The target is an isochorismatase family protein from Fusobacterium nucleatum subsp. polymorphum, possibly just one domain of it. Its binding site spans several strands and the loops and helices around them. The binder is a 79-residue minibinder that meets this site with two strands and two helices.

Target sequence: MQHFSRDEKGLLFKEEDREFQNGFEPLRNEIVFQKNVNSAFIGTGLEKYLKDNSIDTLFIVGVSLPHCVSTTVRMASNLGFDITLIEDATISFEITDYFTGEKLSPEDVHRYNISALNEEFCKVINTEAFLNNY

Starting binder sequence: KKIALIPIYDDDFDDDDDDDDDGDGVIIAFDDLEDLKKNLLKALKLILRMLKKYKFDKKNKAYLQKALNKLLKSNPDFQ

Predicted complex (target, then binder):
């Protein structure tokens, strides 16, 4: 993660973001946890932190949707948190179809994994819905 | 009642094998509702930087860029 800093050439990380290049260090109100497995709750202290601060409502974003994001959403649901997944702030990658050997598109991977999570483990929204309500 | 935004990063996405940390994923928790939009902006920027480090198809980058552009358009005070 800390090796994000160097070769950023995206639209937002050029001139408009020159003041943001060093913005990747944690701010004082940001708590960083490191994980070694797909769930963000295993071995990290995240659950204790959330409960010690009386946080019961989580917005989850990140990479990759079918793996770390899905695992963490499912576990947070089982732990009793109220979860909203912001689907267009998550990424799904192309994977190989186990049965055919062909590539499954990122869009298909995303669609099916989002649909499997929605309503069962979390509420699913997109960025536009988030901005309209917050 | 208290809200956090939790950006999650898969260690399979970062292929560094430094003997230093092995801390493959980084989770940043934010507990300030007023800053929730700023935290989303930061998370989107971080994900975009990770995607540039690795070869990925143009759809994934465009999808995230669209979300980021919506956030910036709706919140012009953000930088």

All structures here are models, and each verdict on binding is a prediction drawn from the modeled interface, not a measurement. Every variant is compared with the baseline, the best design so far. Changes are always in the binder.

## Variant 1: R49M

What does R49M do in the first helix?

Prediction: Computed binding stays about level. Arginine and methionine both rest against target Phe24, suggesting that this contact uses the side chain's nonpolar length more than its charge. The starting design remains the baseline.

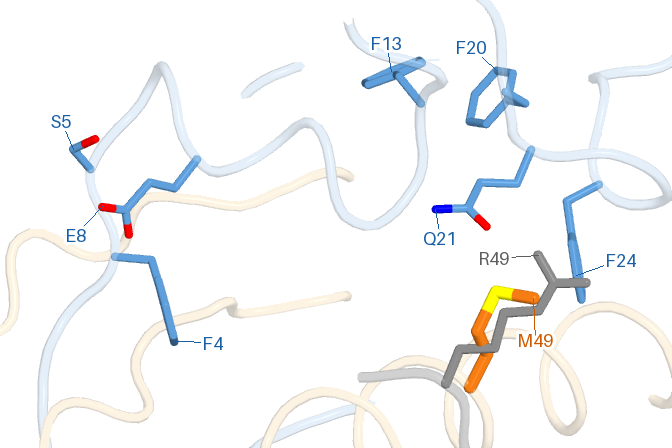
R49M near target Phe24, with the old side chain gray, the new one orange and target residues blue. Throughout, dashed lines are the polar contacts of just the one model drawn; the text counts only contacts that most of the models share.

## Variant 2: I27M and K37Y

How does I27M in the second strand fare alongside K37Y in the first helix?

Prediction: Computed binding goes down. Met27 keeps the backbone pairing with target Phe33 and the contacts with Phe33 and Ala40, but loses Lys35. Tyr37 still touches target Leu131 but lacks lysine's hydrogen bond to the Tyr134 backbone. Either loss could matter, and neither change is kept.

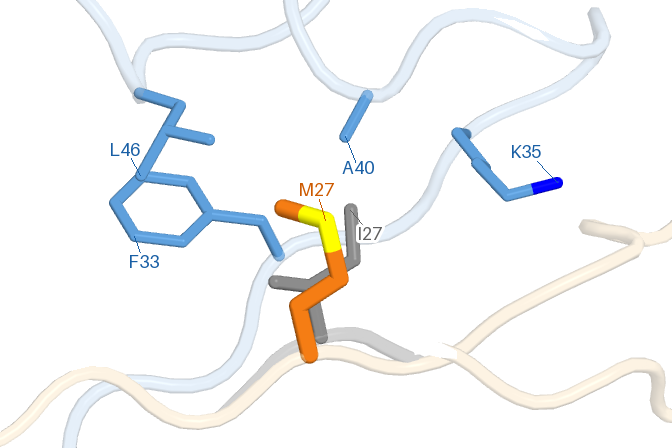
I27M with target Phe33, Lys35, Ala40 and Leu46.

## Variant 3: F30Q and L40Q

What follows from F30Q in the second strand and L40Q in the first helix?

Prediction: Computed binding goes down sharply. In the baseline, Phe30 lies against target Glu30, and Leu40 against target Ile86 and Phe130. The variant cannot be placed reliably, so its contacts are unknown. Polar glutamines plausibly disrupt hydrophobic packing, though the blame cannot be divided. Both changes are dropped.

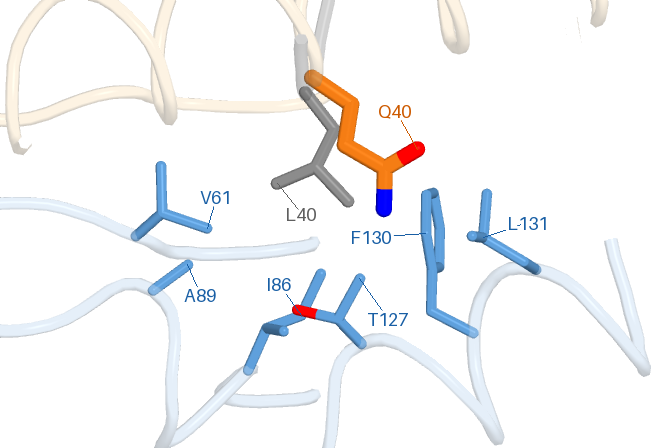
L40Q with target Ile86, Phe130 and their neighbors.

## Variant 4: D12R and D24N

What happens with D12R and D24N, both in a binder loop?

Prediction: Computed binding goes up. Position 12 has no consistent target contact before or after. Asp24 only grazes target Lys35, and Asn24 grazes Lys35 and Asn36. Making this very acidic loop less negative may help, but the contacts do not explain the gain. This variant becomes the baseline.

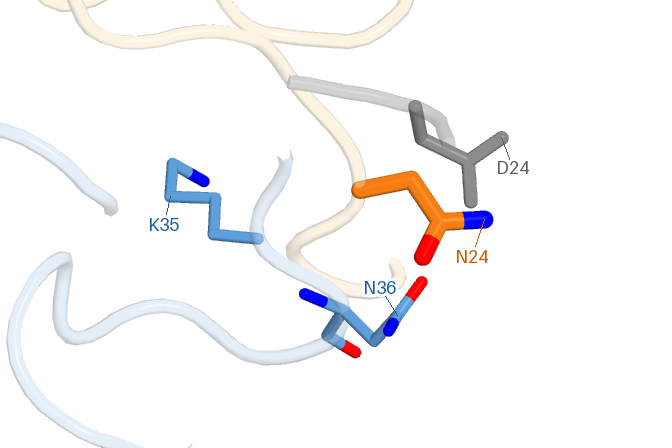
D24N beside target Lys35 and Asn36.

## Variant 5: L5F

How does the first strand respond to L5F?

Prediction: There is little change in computed binding. Phenylalanine keeps leucine's contact with target Phe59 and adds Val61. Meanwhile, binder Pro7 loses Val61 and binder Ile6 loses target Leu50, so the ring may simply redistribute the packing. Leu5 stays.

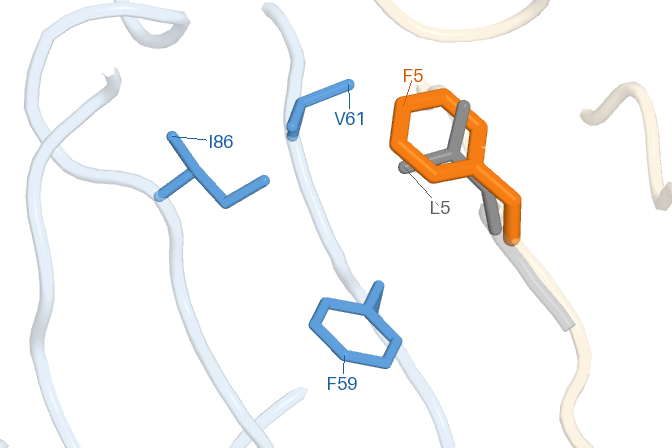
L5F with target Phe59, Val61 and Ile86.

## Variant 6: D22P and K70E

What comes of pairing D22P in the loop with K70E in the second helix?

Prediction: Computed binding holds steady. Pro22 gives up aspartate's faint contact with target Asn36 and Val37. Glu70 replaces a salt bridge to target Glu128 with two nearby negative charges. That bridge seems to contribute little, unless the proline offsets its loss. The baseline stands.

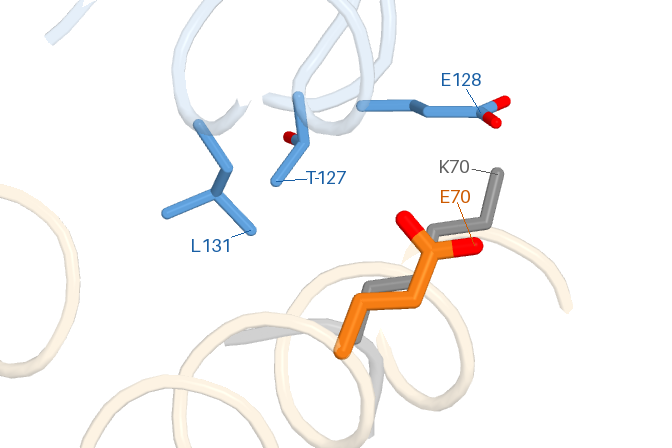
K70E with target Thr127, Glu128 and Leu131.

## Variant 7: D35G

What is the effect of D35G in the first helix?

Prediction: Down goes computed binding. Neither residue holds a stable target contact in this comparison, but binder Leu40 loses target Ile86. Glycine tends to destabilize helices, so the cost may come indirectly from a looser helix. Asp35 is retained.

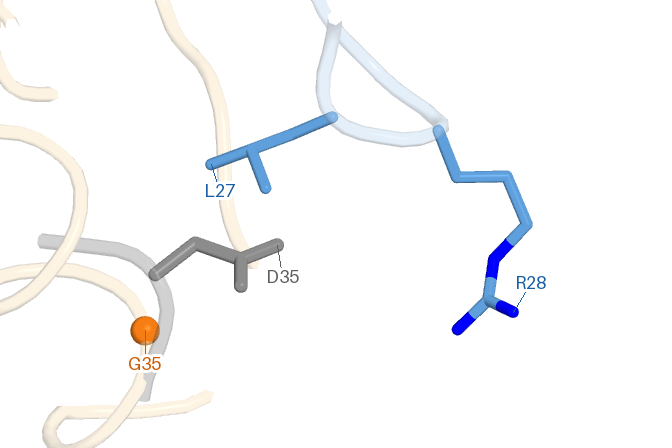
D35G near target Leu27 and Arg28.

## Variant 8: A29I

What does the second strand make of A29I?

Prediction: Computed binding is essentially unchanged. Isoleucine preserves alanine's backbone pairing with target Ile31 and adds packing against Ile31, Phe33, Leu46 and Tyr49. Losses elsewhere, including binder Asn60's hydrogen bond to the target Ser92 backbone, may cancel the benefit. Ala29 stays.

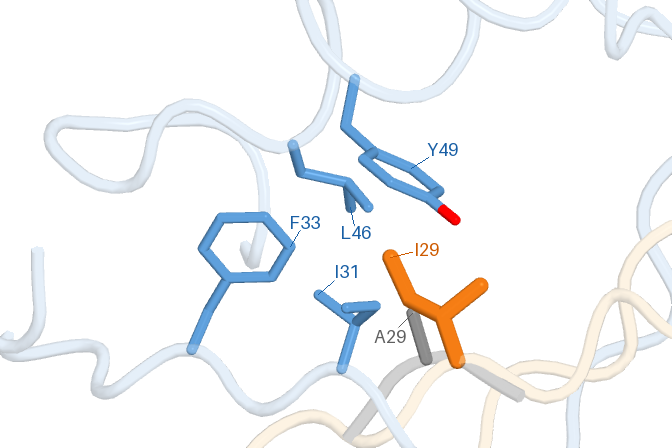
A29I with target Ile31, Phe33, Leu46 and Tyr49.

## Variant 9: V26L

How does V26L play out in the same strand?

Prediction: The variant matches the baseline in computed binding, near enough. Valine rests on target Leu11, whereas leucine only brushes Ile31, Val32 and Phe33. The Leu11 contact therefore looks dispensable. The change is not adopted.

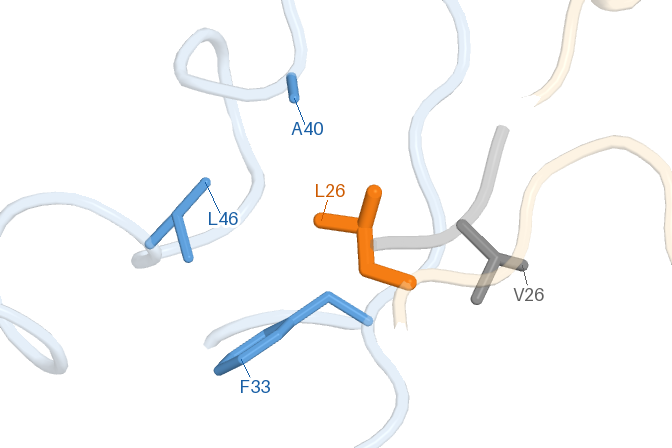
V26L near target Phe33, Ala40 and Leu46, with the old binder overlaid on the new pose.

## Variant 10: N24D and L46Q

What happens when N24D restores the loop's aspartate and L46Q alters the first helix?

Prediction: Computed binding hardly moves. Position 24 stays marginal, skimming target Gln34 and Lys35 instead of Lys35 and Asn36. Gln46 loses leucine's contact with target Phe24. This hints that Arg12 matters more than Asn24 in variant 4, although L46Q clouds the comparison. Neither change is kept.

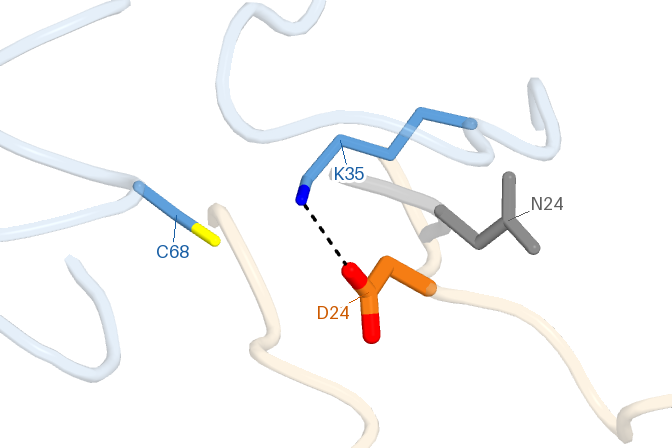
N24D with target Lys35 and Cys68, the old binder overlaid on the new pose.

## Variant 11: P7I and F13M

Where do P7I in the first strand and F13M in the following loop leave the design?

Prediction: Computed binding is much as before. Isoleucine touches target Val61 just as proline does, while Met13 loses phenylalanine's contact with target Val63. Both positions appear tolerant, though opposing effects could be hidden. The baseline carries on.

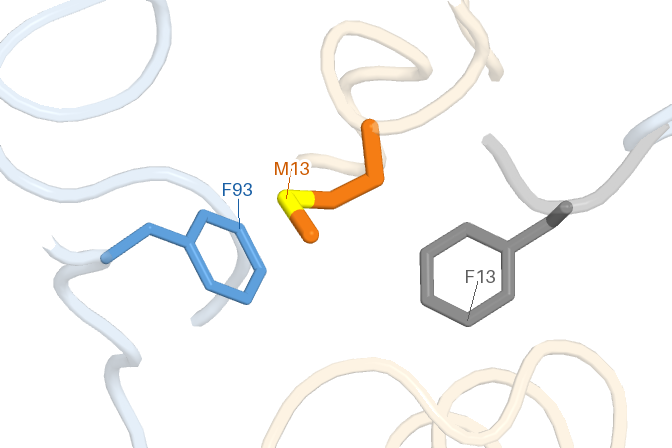
F13M near target Phe93, with the old binder overlaid on the new pose.

## Variant 12: I6S

What does I6S do in the middle of the first strand?

Prediction: This change sends computed binding down. Ile6 packs against target Leu50 and Leu58 while its backbone pairs with Phe59 and Val61. Serine loses all of this and merely grazes Val61. A branched hydrophobic side chain probably both fills the space and holds the strand in place. Ile6 stays.

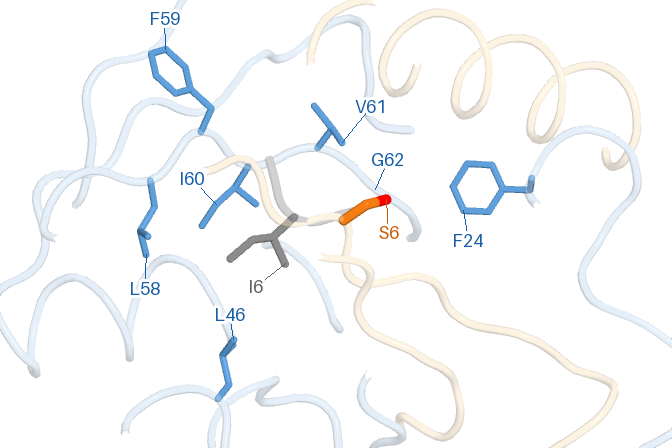
I6S with target Leu46, Leu58, Phe59 and Val61.

## Variant 13: Y63M

How does Y63M affect the second helix?

Prediction: Computed binding goes up. Methionine gives up tyrosine's hydrogen bond to target Glu87 but keeps contact with Asp88, and binder Ala67 shifts from target Asp88 to Thr127. The slimmer, flexible side chain may let the helix settle more comfortably. Met63 joins the baseline.

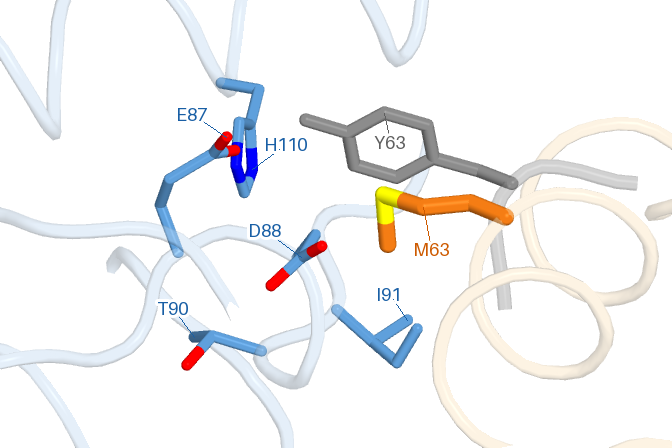
Y63M with target Glu87, Asp88 and His110.

## Variant 14: D19E and I47M

What results from D19E in the loop with I47M in the first helix?

Prediction: Together they take computed binding up. Position 19 has no lasting target contact in either form. Met47 keeps target Gly62 and Ile91 and trades Val63 for Ala89. Elsewhere, binder Lys59 swaps a salt bridge with target Glu107 for Pro106 packing and a His110 hydrogen bond. Methionine may fit this nonpolar patch better, but its effect is not isolated. Both changes enter the baseline.

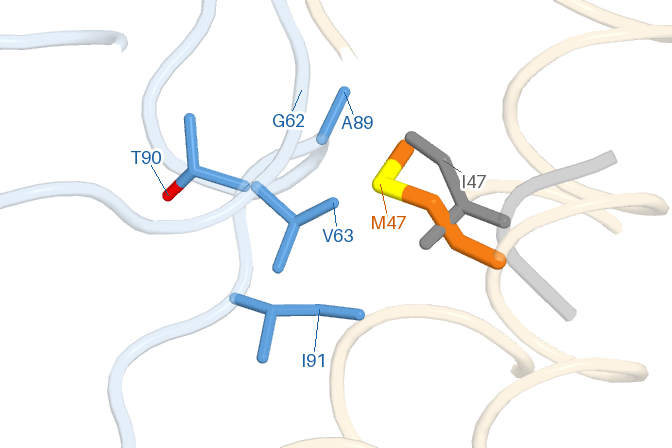
I47M with target Gly62, Val63, Ala89 and Ile91.

## Variant 15: L71A

What is the result of L71A in the second helix?

Prediction: Computed binding goes down steeply. Alanine still touches target Leu131, as leucine does, and scattered contacts shift elsewhere, which hardly explains so large a drop. Leucine's bulk may be needed to bury the surface or support the binder's own fold. Leu71 is retained.

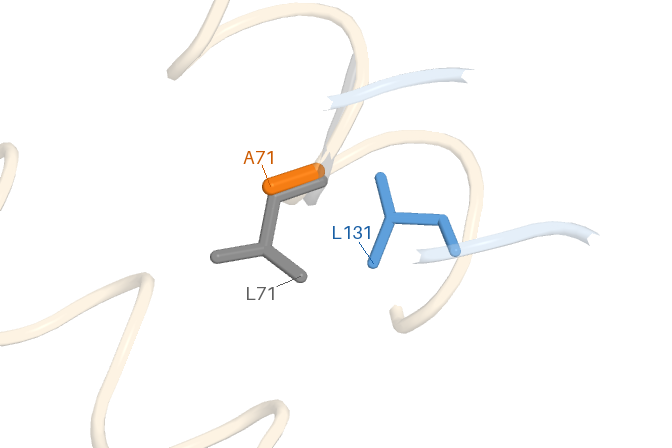
L71A facing target Leu131.

## Variant 16: I28V

What difference does I28V make in the second strand?

Prediction: Computed binding stays roughly where it is. Both residues lie against target Glu30, so isoleucine's extra carbon seems unimportant, even though binder Val26 loses target Leu12. The baseline is unchanged.

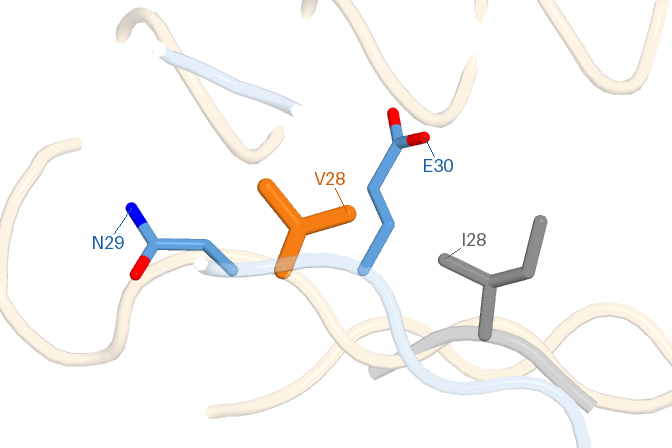
I28V with target Asn29 and Glu30, the old binder overlaid on the new pose.

## What the target wants

The best design is variant 14, carrying D12R, D19E, D24N, I47M and Y63M. Its predicted binding is far better than the starting design's, and its interface is modeled with confidence.

Final binder sequence: KKIALIPIYDDRFDDDDDEDDDGNGVIIAFDDLEDLKKNLLKALKLMLRMLKKYKFDKKNKAMLQKALNKLLKSNPDFQ

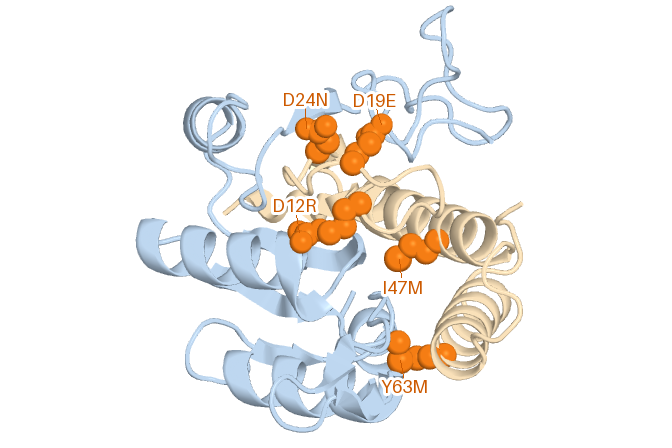
The final complex, with the target pale blue, the binder pale orange and side chains that differ from the start as orange spheres.

The predictions favor a binder that pairs its backbone with two target stretches, Asp56 to Val63 and Ile31 to Lys35, and supports that pairing with hydrophobic side chains. The clearest needs are for a bulky nonpolar residue at binder position 6, facing target Leu50 and Leu58, and at 71, facing Leu131. Flexible methionine is preferred to tyrosine at 63, beside target Asp88.

Paired changes give less certain support to binder Met47 against target Ala89 and Ile91, to Phe30 and Leu40, and to Ile27 and Lys37. A less acidic loop is also favored, and in the final model binder Arg12 reaches target Asn38 and His67.

Extra bulk at binder positions 5 and 29 brings no predicted gain. The models argue against small residues at 6 and 71, glutamines at 30 and 40 together, and glycine at helical position 35.